# Nanobody design review: a bacterial Trm112 family protein

Target, a bacterial Trm112 family protein: MPVDEKLLEILCCPVTRASLKVFPENKIRKLNGQIRQNKVKYADHKLVKEPLTEGLITIDEQTVYRIDDYPRMLKELGIPTGQLSGF

Starting binder, a nanobody (VHH): QVQLQESGGGLVQAGGSLRLSCAASGSTSSIYAMDWDRQAPGKQRELVATIESGGSTNYADSVKGRFTISRDNAKNTVYLQMNSLKPEDTAVYYCNARAYPYPDMLVMYWGQGTQVTVSS

Co-folded model of the target and the binder:
Amino acid sequence: MPVDEKLLEILCCPVTRASLKVFPENKIRKLNGQIRQNKVKYADHKLVKEPLTEGLITIDEQTVYRIDDYPRMLKELGIPTGQLSGF
Amino acid sequence: QVQLQESGGGLVQAGGSLRLSCAASGSTSSIYAMDWDRQAPGKQRELVATIESGGSTNYADSVKGRFTISRDNAKNTVYLQMNSLKPEDTAVYYCNARAYPYPDMLVMYWGQGTQVTVSS
Repeated sequence: MPVDEKLLEILCCPVTRASLKVFPENKIRKLNGQIRQNKVKYADHKLVKEPLTEGLITIDEQTVYRIDDYPRMLKELGIPTGQLSGF
Repeated sequence: QVQLQESGGGLVQAGGSLRLSCAASGSTSSIYAMDWDRQAPGKQRELVATIESGGSTNYADSVKGRFTISRDNAKNTVYLQMNSLKPEDTAVYYCNARAYPYPDMLVMYWGQGTQVTVSS
């Protein structure tokens, strides 16, 4: 499912209802480096094992959500940015 | 897709009452919750009241005891009864619907808003 401007208008953070924006590819690469080091957990404290190909970030830059065919917008699937180095 | 239409706003004196309506149309079966938000001039939008498909309700502290959210399932319409209105209740009131058109993809649909003005 392509993430276009119309879809972004109706997506929201399931915890805070914040708006989302595209998570840039250069930041995805930095996130994926930390994922490969087993340093990144979802909001439910489970380890993120798979690197992201695409993602969205809340407008306040507090939480990343992965896109796997479509945006995975569940509270337990949030990736808090506070755990990330160099964010 | 879900379309939302608010109505019932207007000008009212402090201490008065208004009832807002939000009619939902389209793909309404995926809706699991409906909210009323408000935005006063120069302020951020805030959640006022929620009703879930199971009937559970929740309210902002600033409106508890004065506002009541309810639903008429036959009309696909949610209401906000606003009693004992105060000038600080002046805002544009927005209806929104939270839905899962896909498993694990929360979306939120917004209405255009209806103005409520409470004069002193």

The site consists of the target's helical L7 and I10 and its loop residues M1, L11, C12, P14, R17 and Y70 through L74. The starting binder's CDR3 covers this largely nonpolar surface, forming backbone hydrogen bonds with target I10 and M73. Binder D35 in CDR1 and D37 in the framework form salt bridges with target R17.

All structures and binding outcomes here are computed, not measured. Numbering is sequential along each chain and follows no antibody scheme. Each mutant is built on and compared with the template, the best design so far, and substitutions are always in the binder.

## CDR3 across the nonpolar surface

L106Y replaces a leucine that rests on target P14 and M73 and shares a backbone hydrogen bond with M73. The substitution is predicted to help binding, and the mutant becomes the template. Y106 keeps those contacts and adds target C12, although binder L47 leaves target R17. The larger ring probably covers this patch more fully.

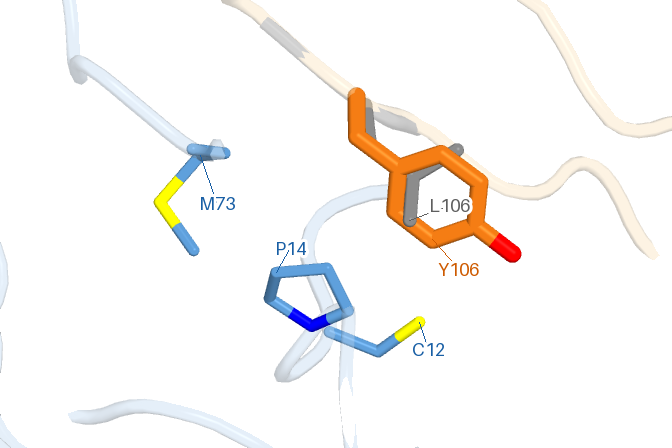
L106Y beside target C12, P14 and M73, with the old side chain gray, the new one orange and target residues blue. Dashes in these pictures mark polar contacts in a single prediction; the discussion ignores those that don't recur across predictions.

V107A/M108R changes a valine lying against target I10 and a methionine that bonds to the I10 backbone and touches target R17. The pair is modelled as strongly affinity-lowering. The binder cannot be placed reliably, so its contacts are unknown. Lost nonpolar surface and a positive charge near R17 are both plausible causes.

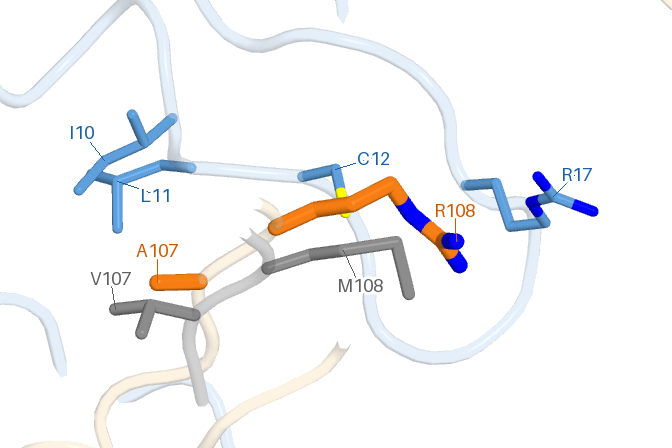
V107A/M108R with target I10, L11, C12 and R17.

In D104F/Y106I, the outgoing aspartate forms a salt bridge with target R72, bonds to the M73 backbone and touches L74, while the tyrosine covers target C12, P14 and M73. Predicted binding suffers badly. F104 meets target Y70, R72 and L74 without the salt bridge, and I106 gains a backbone bond to C12 but loses M73. Either loss could contribute.

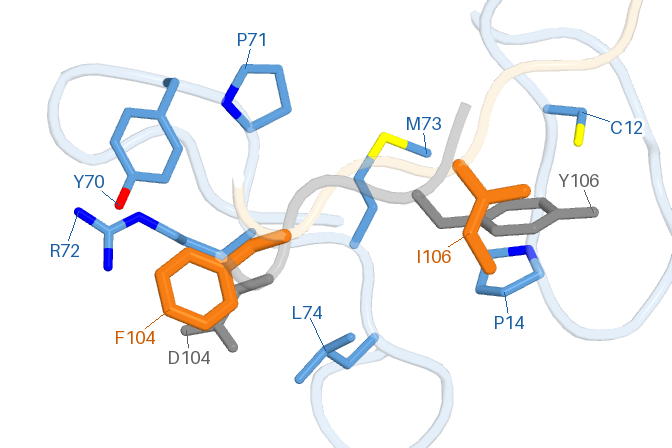
D104F/Y106I with target C12, P14 and Y70 through L74.

Y102F/M105Y alters two residues that touch target M1 and Y70, with M105 also reaching P71. Relative to the template, computed affinity falls sharply. No dependable binding geometry emerges. A rigid ring may fit poorly at 105, but its effect cannot be separated from losing the hydroxyl at 102.

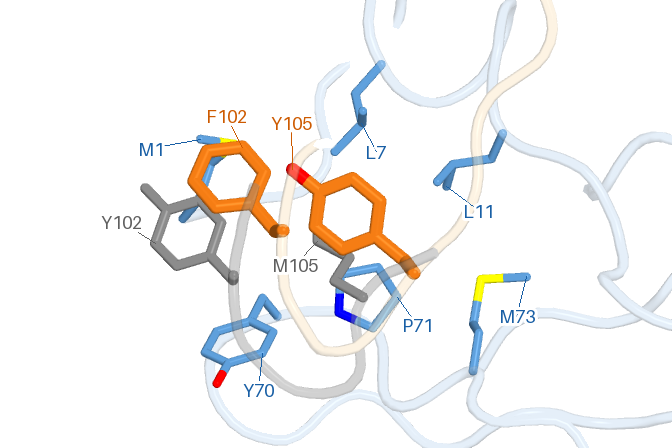
Y102F/M105Y with target M1, L7, L11, Y70, P71 and M73.

D104W alone replaces the aspartate that engages target R72, M73 and L74. It is expected to hurt binding. W104 lies against target Y70 and P71, giving up both the salt bridge and the M73 backbone bond, and binder Y100, Y102 and P103 also lose contacts. In this template, the loop seems to accommodate the indole at a cost that new contacts elsewhere do not repay.

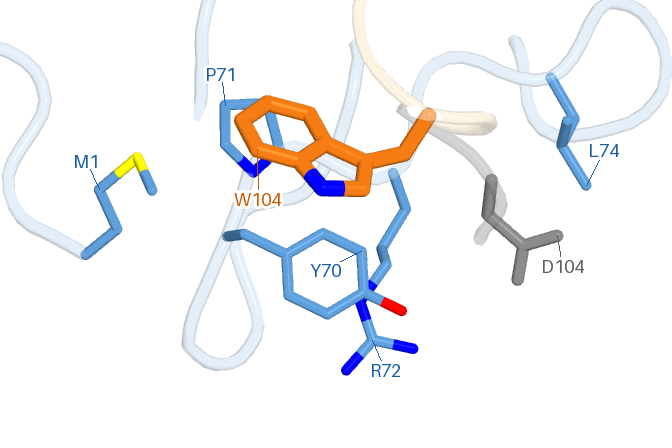
D104W with target M1, Y70, P71, R72 and L74.

P103V/D104T replaces that same aspartate and a proline whose backbone bonds to target Y70. The mutant is predicted to have much lower affinity. V103 only grazes Y70, while T104 keeps the M73 backbone bond, touches target R72 and L74, and bonds to the P71 backbone. Losing the proline's rigidity, the aspartate's charge or both may be responsible.

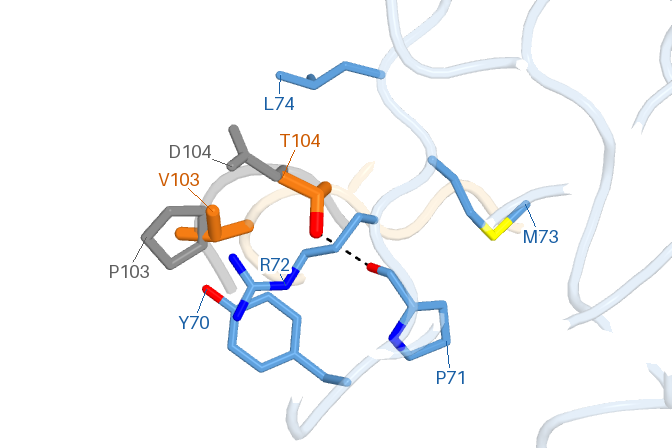
P103V/D104T with target Y70 through L74.

M105I/M108Q exchanges two methionines, the first touching target M1, Y70 and P71, the second touching target R17 and bonding to the I10 backbone. Modelled binding improves, and both substitutions enter the template. I105 retains Y70 and P71. Q108 keeps the I10 bond, contacts target C12 and adds a hydrogen bond to the R17 backbone, while binder R98 comes against R17. The amide offers polar bonding that methionine lacks, and isoleucine may steady the loop, but neither is tested alone.

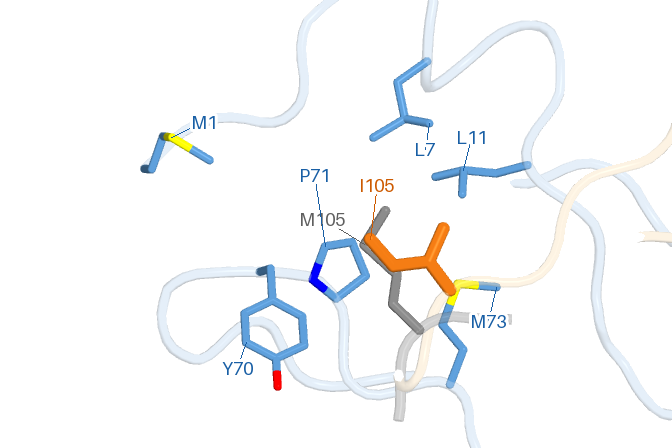
M105I with target M1, L7, L11, Y70, P71 and M73.

Y102W/D104W replaces a tyrosine that now has no consistent target contact and an aspartate that touches target Y70 and L74, pairs with R72 and bonds to the M73 backbone. Predicted affinity increases, and this mutant becomes the template. W102 reaches target M1, and W104 keeps all the aspartate's contacts except the salt bridge. Unlike in the earlier D104W mutant, the M73 bond survives. Tryptophan's fit therefore seems to depend on its neighbors, whether W102, I105, Q108 or some combination.

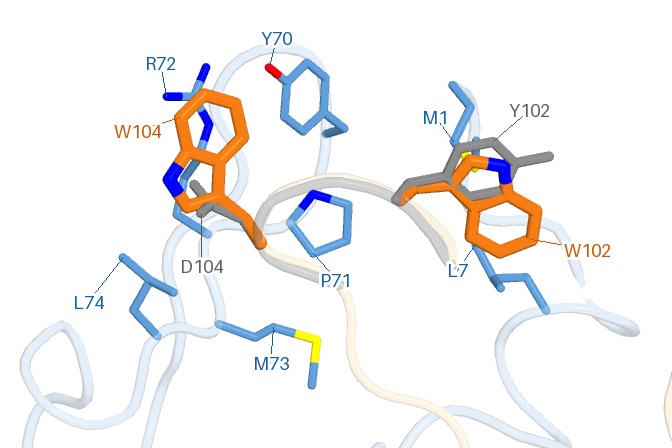
Y102W/D104W with target M1, L7 and Y70 through L74.

## Around target R17

N96Y enlarges an asparagine at the base of CDR3 that only skims target R17. The substitution is predicted to hurt binding severely. Y96 gets no better hold on R17, and although binder D35 and W110 gain contacts, the positive charge of binder R98 now sits close to that arginine. Repulsion or crowding could account for the loss.

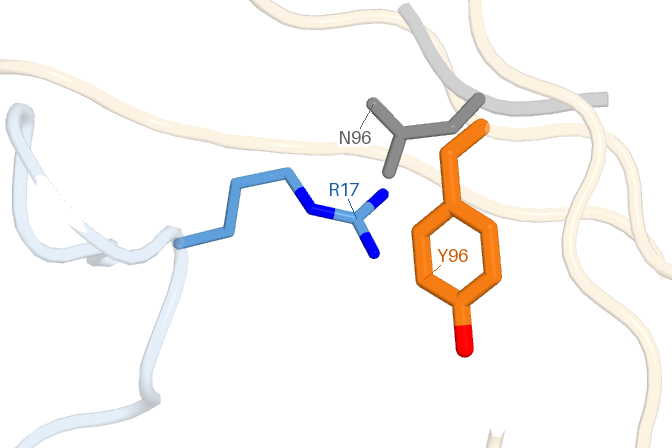
N96Y with target R17.

D35S/Q108L changes an aspartate paired with target R17 and a glutamine that touches target C12 and bonds to the I10 and R17 backbones. This combination is computed to be strongly affinity-lowering. S35 hardly reaches R17, and L108 keeps only I10 and C12. Binder N96 gains a hydrogen bond to R17, apparently too little to replace the lost polar interactions.

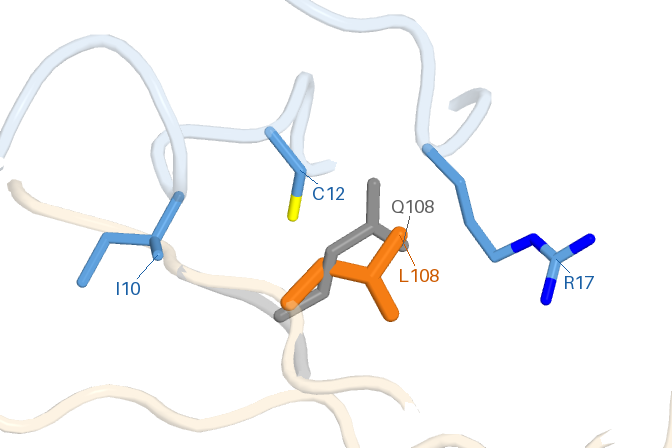
Q108L with target I10, C12 and R17.

Q108E/Y109F alters the same glutamine and a tyrosine resting on target I10. Expected binding is much weaker. The modelled complex is too uncertain to assign contacts. Glutamate might seem suited to a nearby arginine, but it cannot donate a hydrogen bond to a backbone carbonyl as glutamine can. The missing hydroxyl at 109 may also matter.

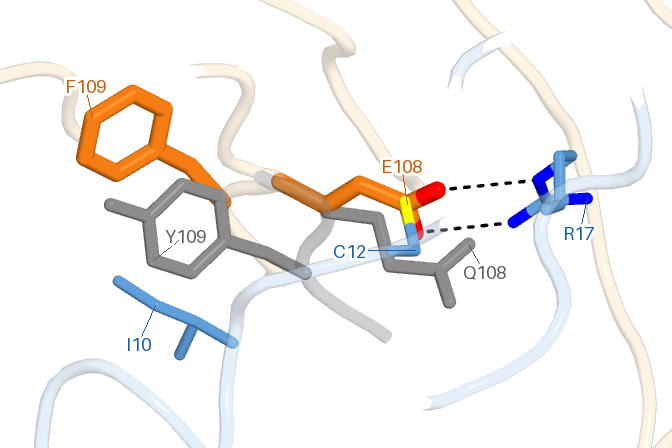
Q108E/Y109F with target I10, C12 and R17.

D35K/Y106R replaces a salt-bridge partner of target R17 and the tyrosine that now bonds to the target's C12 backbone and covers P14, M73 and L74. Predicted affinity drops far below the template's. The binder sits differently: K35 has no lasting contact, and R106 touches target C12 and bonds to S19 and the I10 and R17 backbones. Added positive charge near R17 plausibly disfavors the original arrangement.

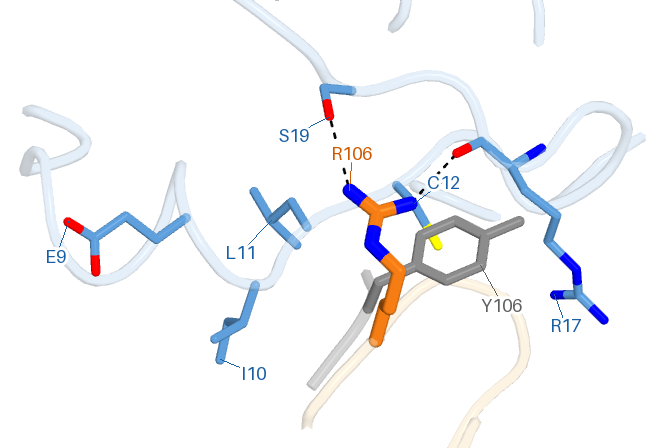
Y106R with target I10, C12, R17 and S19, the old binder superimposed on the new pose.

N96L/R98K changes the asparagine at the fringe of target R17 and the arginine lying against it. The pair is modelled as very harmful to binding. No trustworthy placement of the binder results, so contacts offer no explanation.

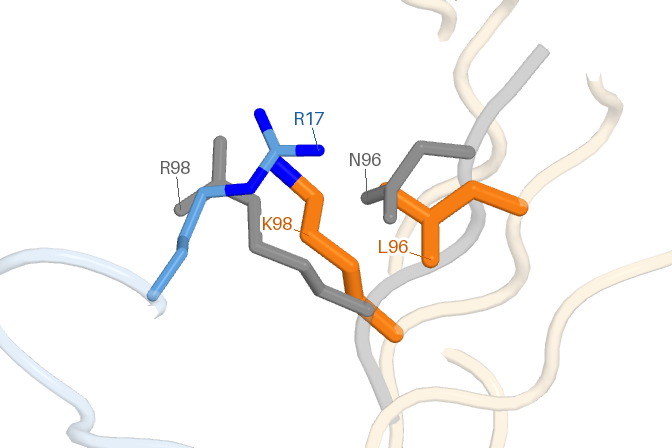
N96L/R98K with target R17.

N96L alone replaces that asparagine, with its marginal R17 contact, and leaves binder R98 intact. It too is predicted to be strongly affinity-lowering, so a large loss does not require R98K. L96 remains at the edge of target R17, and the contacts do not explain the result. With tyrosine also disfavored, this position may need a small polar side chain.

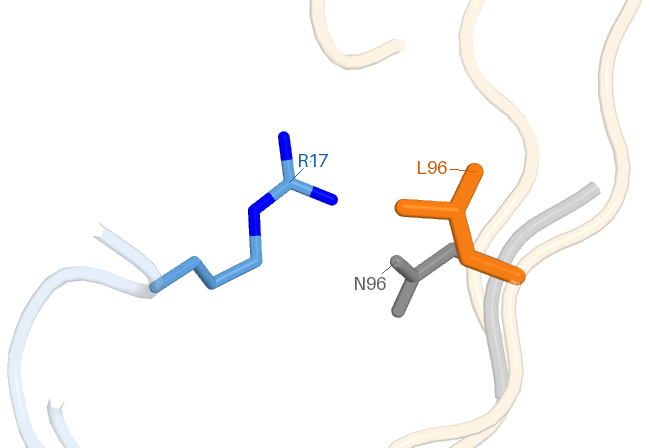
N96L with target R17.

R98Q puts a neutral amide in place of the arginine lying alongside target R17. Computed binding weakens. Q98 still touches R17, so the contacts reveal no cause. Removing a like charge brings no net benefit here, perhaps because the longer arginine also supports the binder's loop.

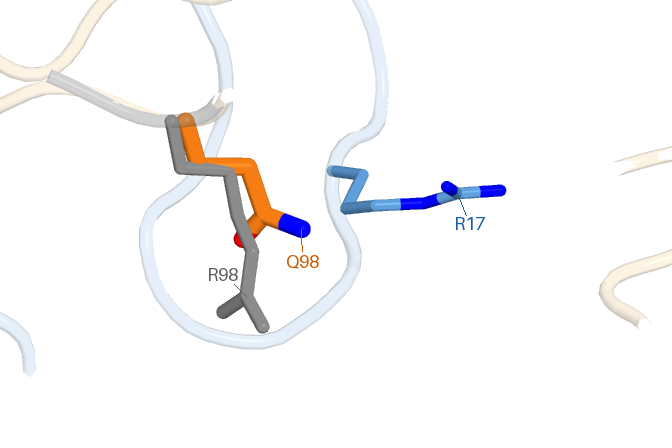
R98Q with target R17.

## The patch around target P14 and M73

W104G/Y106G removes two rings, one covering target Y70, R72 and L74, the other target P14, M73 and L74. The pair is predicted to hurt binding. The glycines keep their backbone bonds to target M73 and C12, respectively, but the side-chain contacts vanish, and binder Y109 leaves target I10. The surviving bonds, plus a new one from binder Y100 to the M73 backbone, may limit the damage.

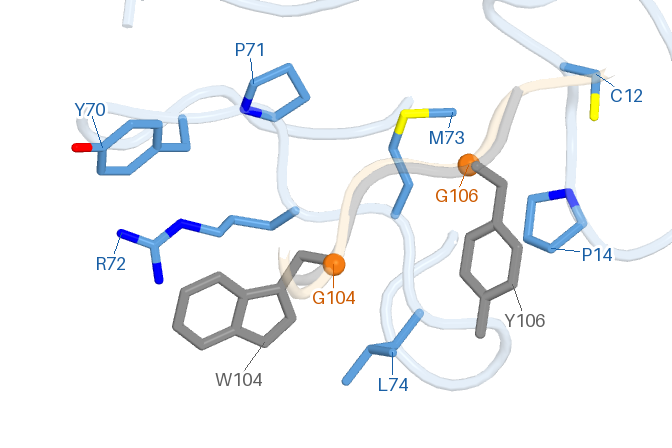
W104G/Y106G with target C12, P14 and Y70 through L74.

Y106M puts a flexible chain in place of the ring over target P14, M73 and L74. The mutant is modelled as having much lower affinity. M106 keeps the backbone bond to target C12 and touches C12 and P14, but loses M73 and L74. That loss is probably only part of the reason, since the double glycine mutant sheds more contact at a smaller predicted cost.

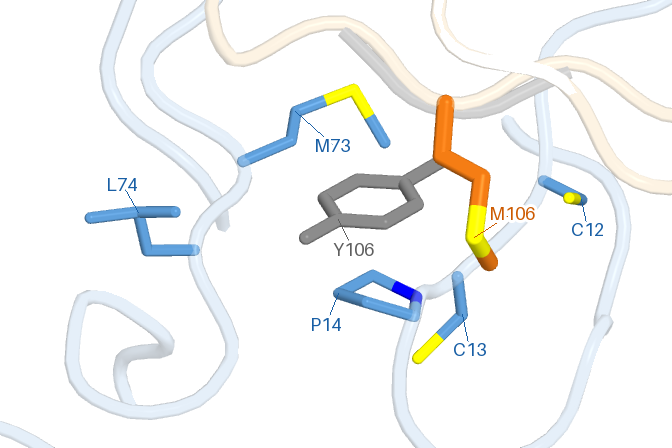
Y106M with target C12, C13, P14, M73 and L74.

## The CDR1 salt bridge

D35E adds one methylene to an acid paired with target R17. Against the template, predicted affinity decreases greatly. E35 still forms the salt bridge, so the contacts leave this unexplained. The longer chain may have to adopt a strained shape.

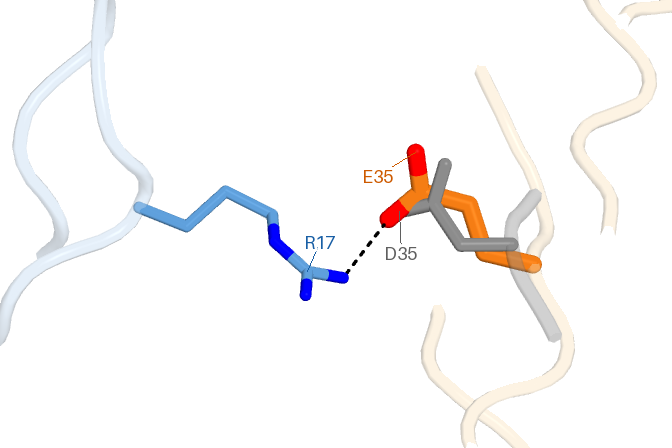
D35E with target R17.

## The whole interface

The best design is the template established by Y102W/D104W. It carries Y102W/D104W/M105I/L106Y/M108Q and is predicted to bind far better than the starting nanobody, with a confidently modelled interface.

Final sequence: QVQLQESGGGLVQAGGSLRLSCAASGSTSSIYAMDWDRQAPGKQRELVATIESGGSTNYADSVKGRFTISRDNAKNTVYLQMNSLKPEDTAVYYCNARAYPWPWIYVQYWGQGTQVTVSS

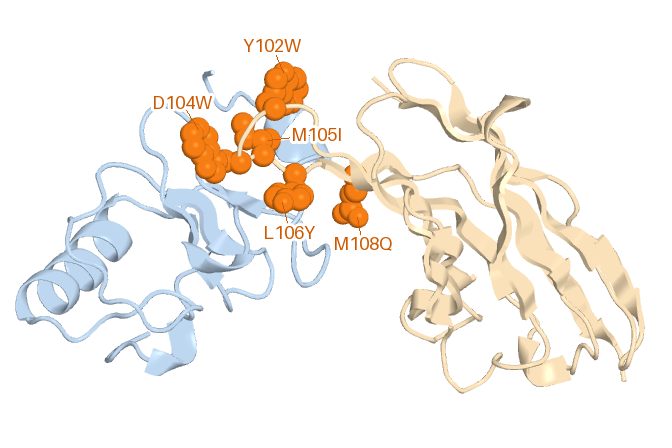
The final complex, with the target pale blue, the binder pale orange and side chains that differ from the start as orange spheres.

The predictions favor a CDR3 that bonds backbone to backbone with the target, through binder 104 to M73, 106 to C12 and 108 to I10, while its side chains cover the surrounding nonpolar surface. Tyrosine is the preferred residue among those tried at 106. Tryptophans at 102 and 104 are favored together in a loop carrying I105 and Q108, although W104 alone is disfavored in an earlier template. Binder V107 and Y109 cover target I10 and, like P103, are worth keeping, though each is changed only alongside another residue.

Around target R17, the predictions favor aspartate specifically at binder 35, asparagine at 96, arginine at 98 and a hydrogen-bond donor such as glutamine at 108. Binder D37 also pairs with R17 but is never varied. They argue against bulky or nonpolar residues at 96, a longer acid at 35, and removing the ring at 106. On the less direct evidence of paired substitutions, they also disfavor a ring at 105, losing the acid at 35, and a charge of either sign at 108.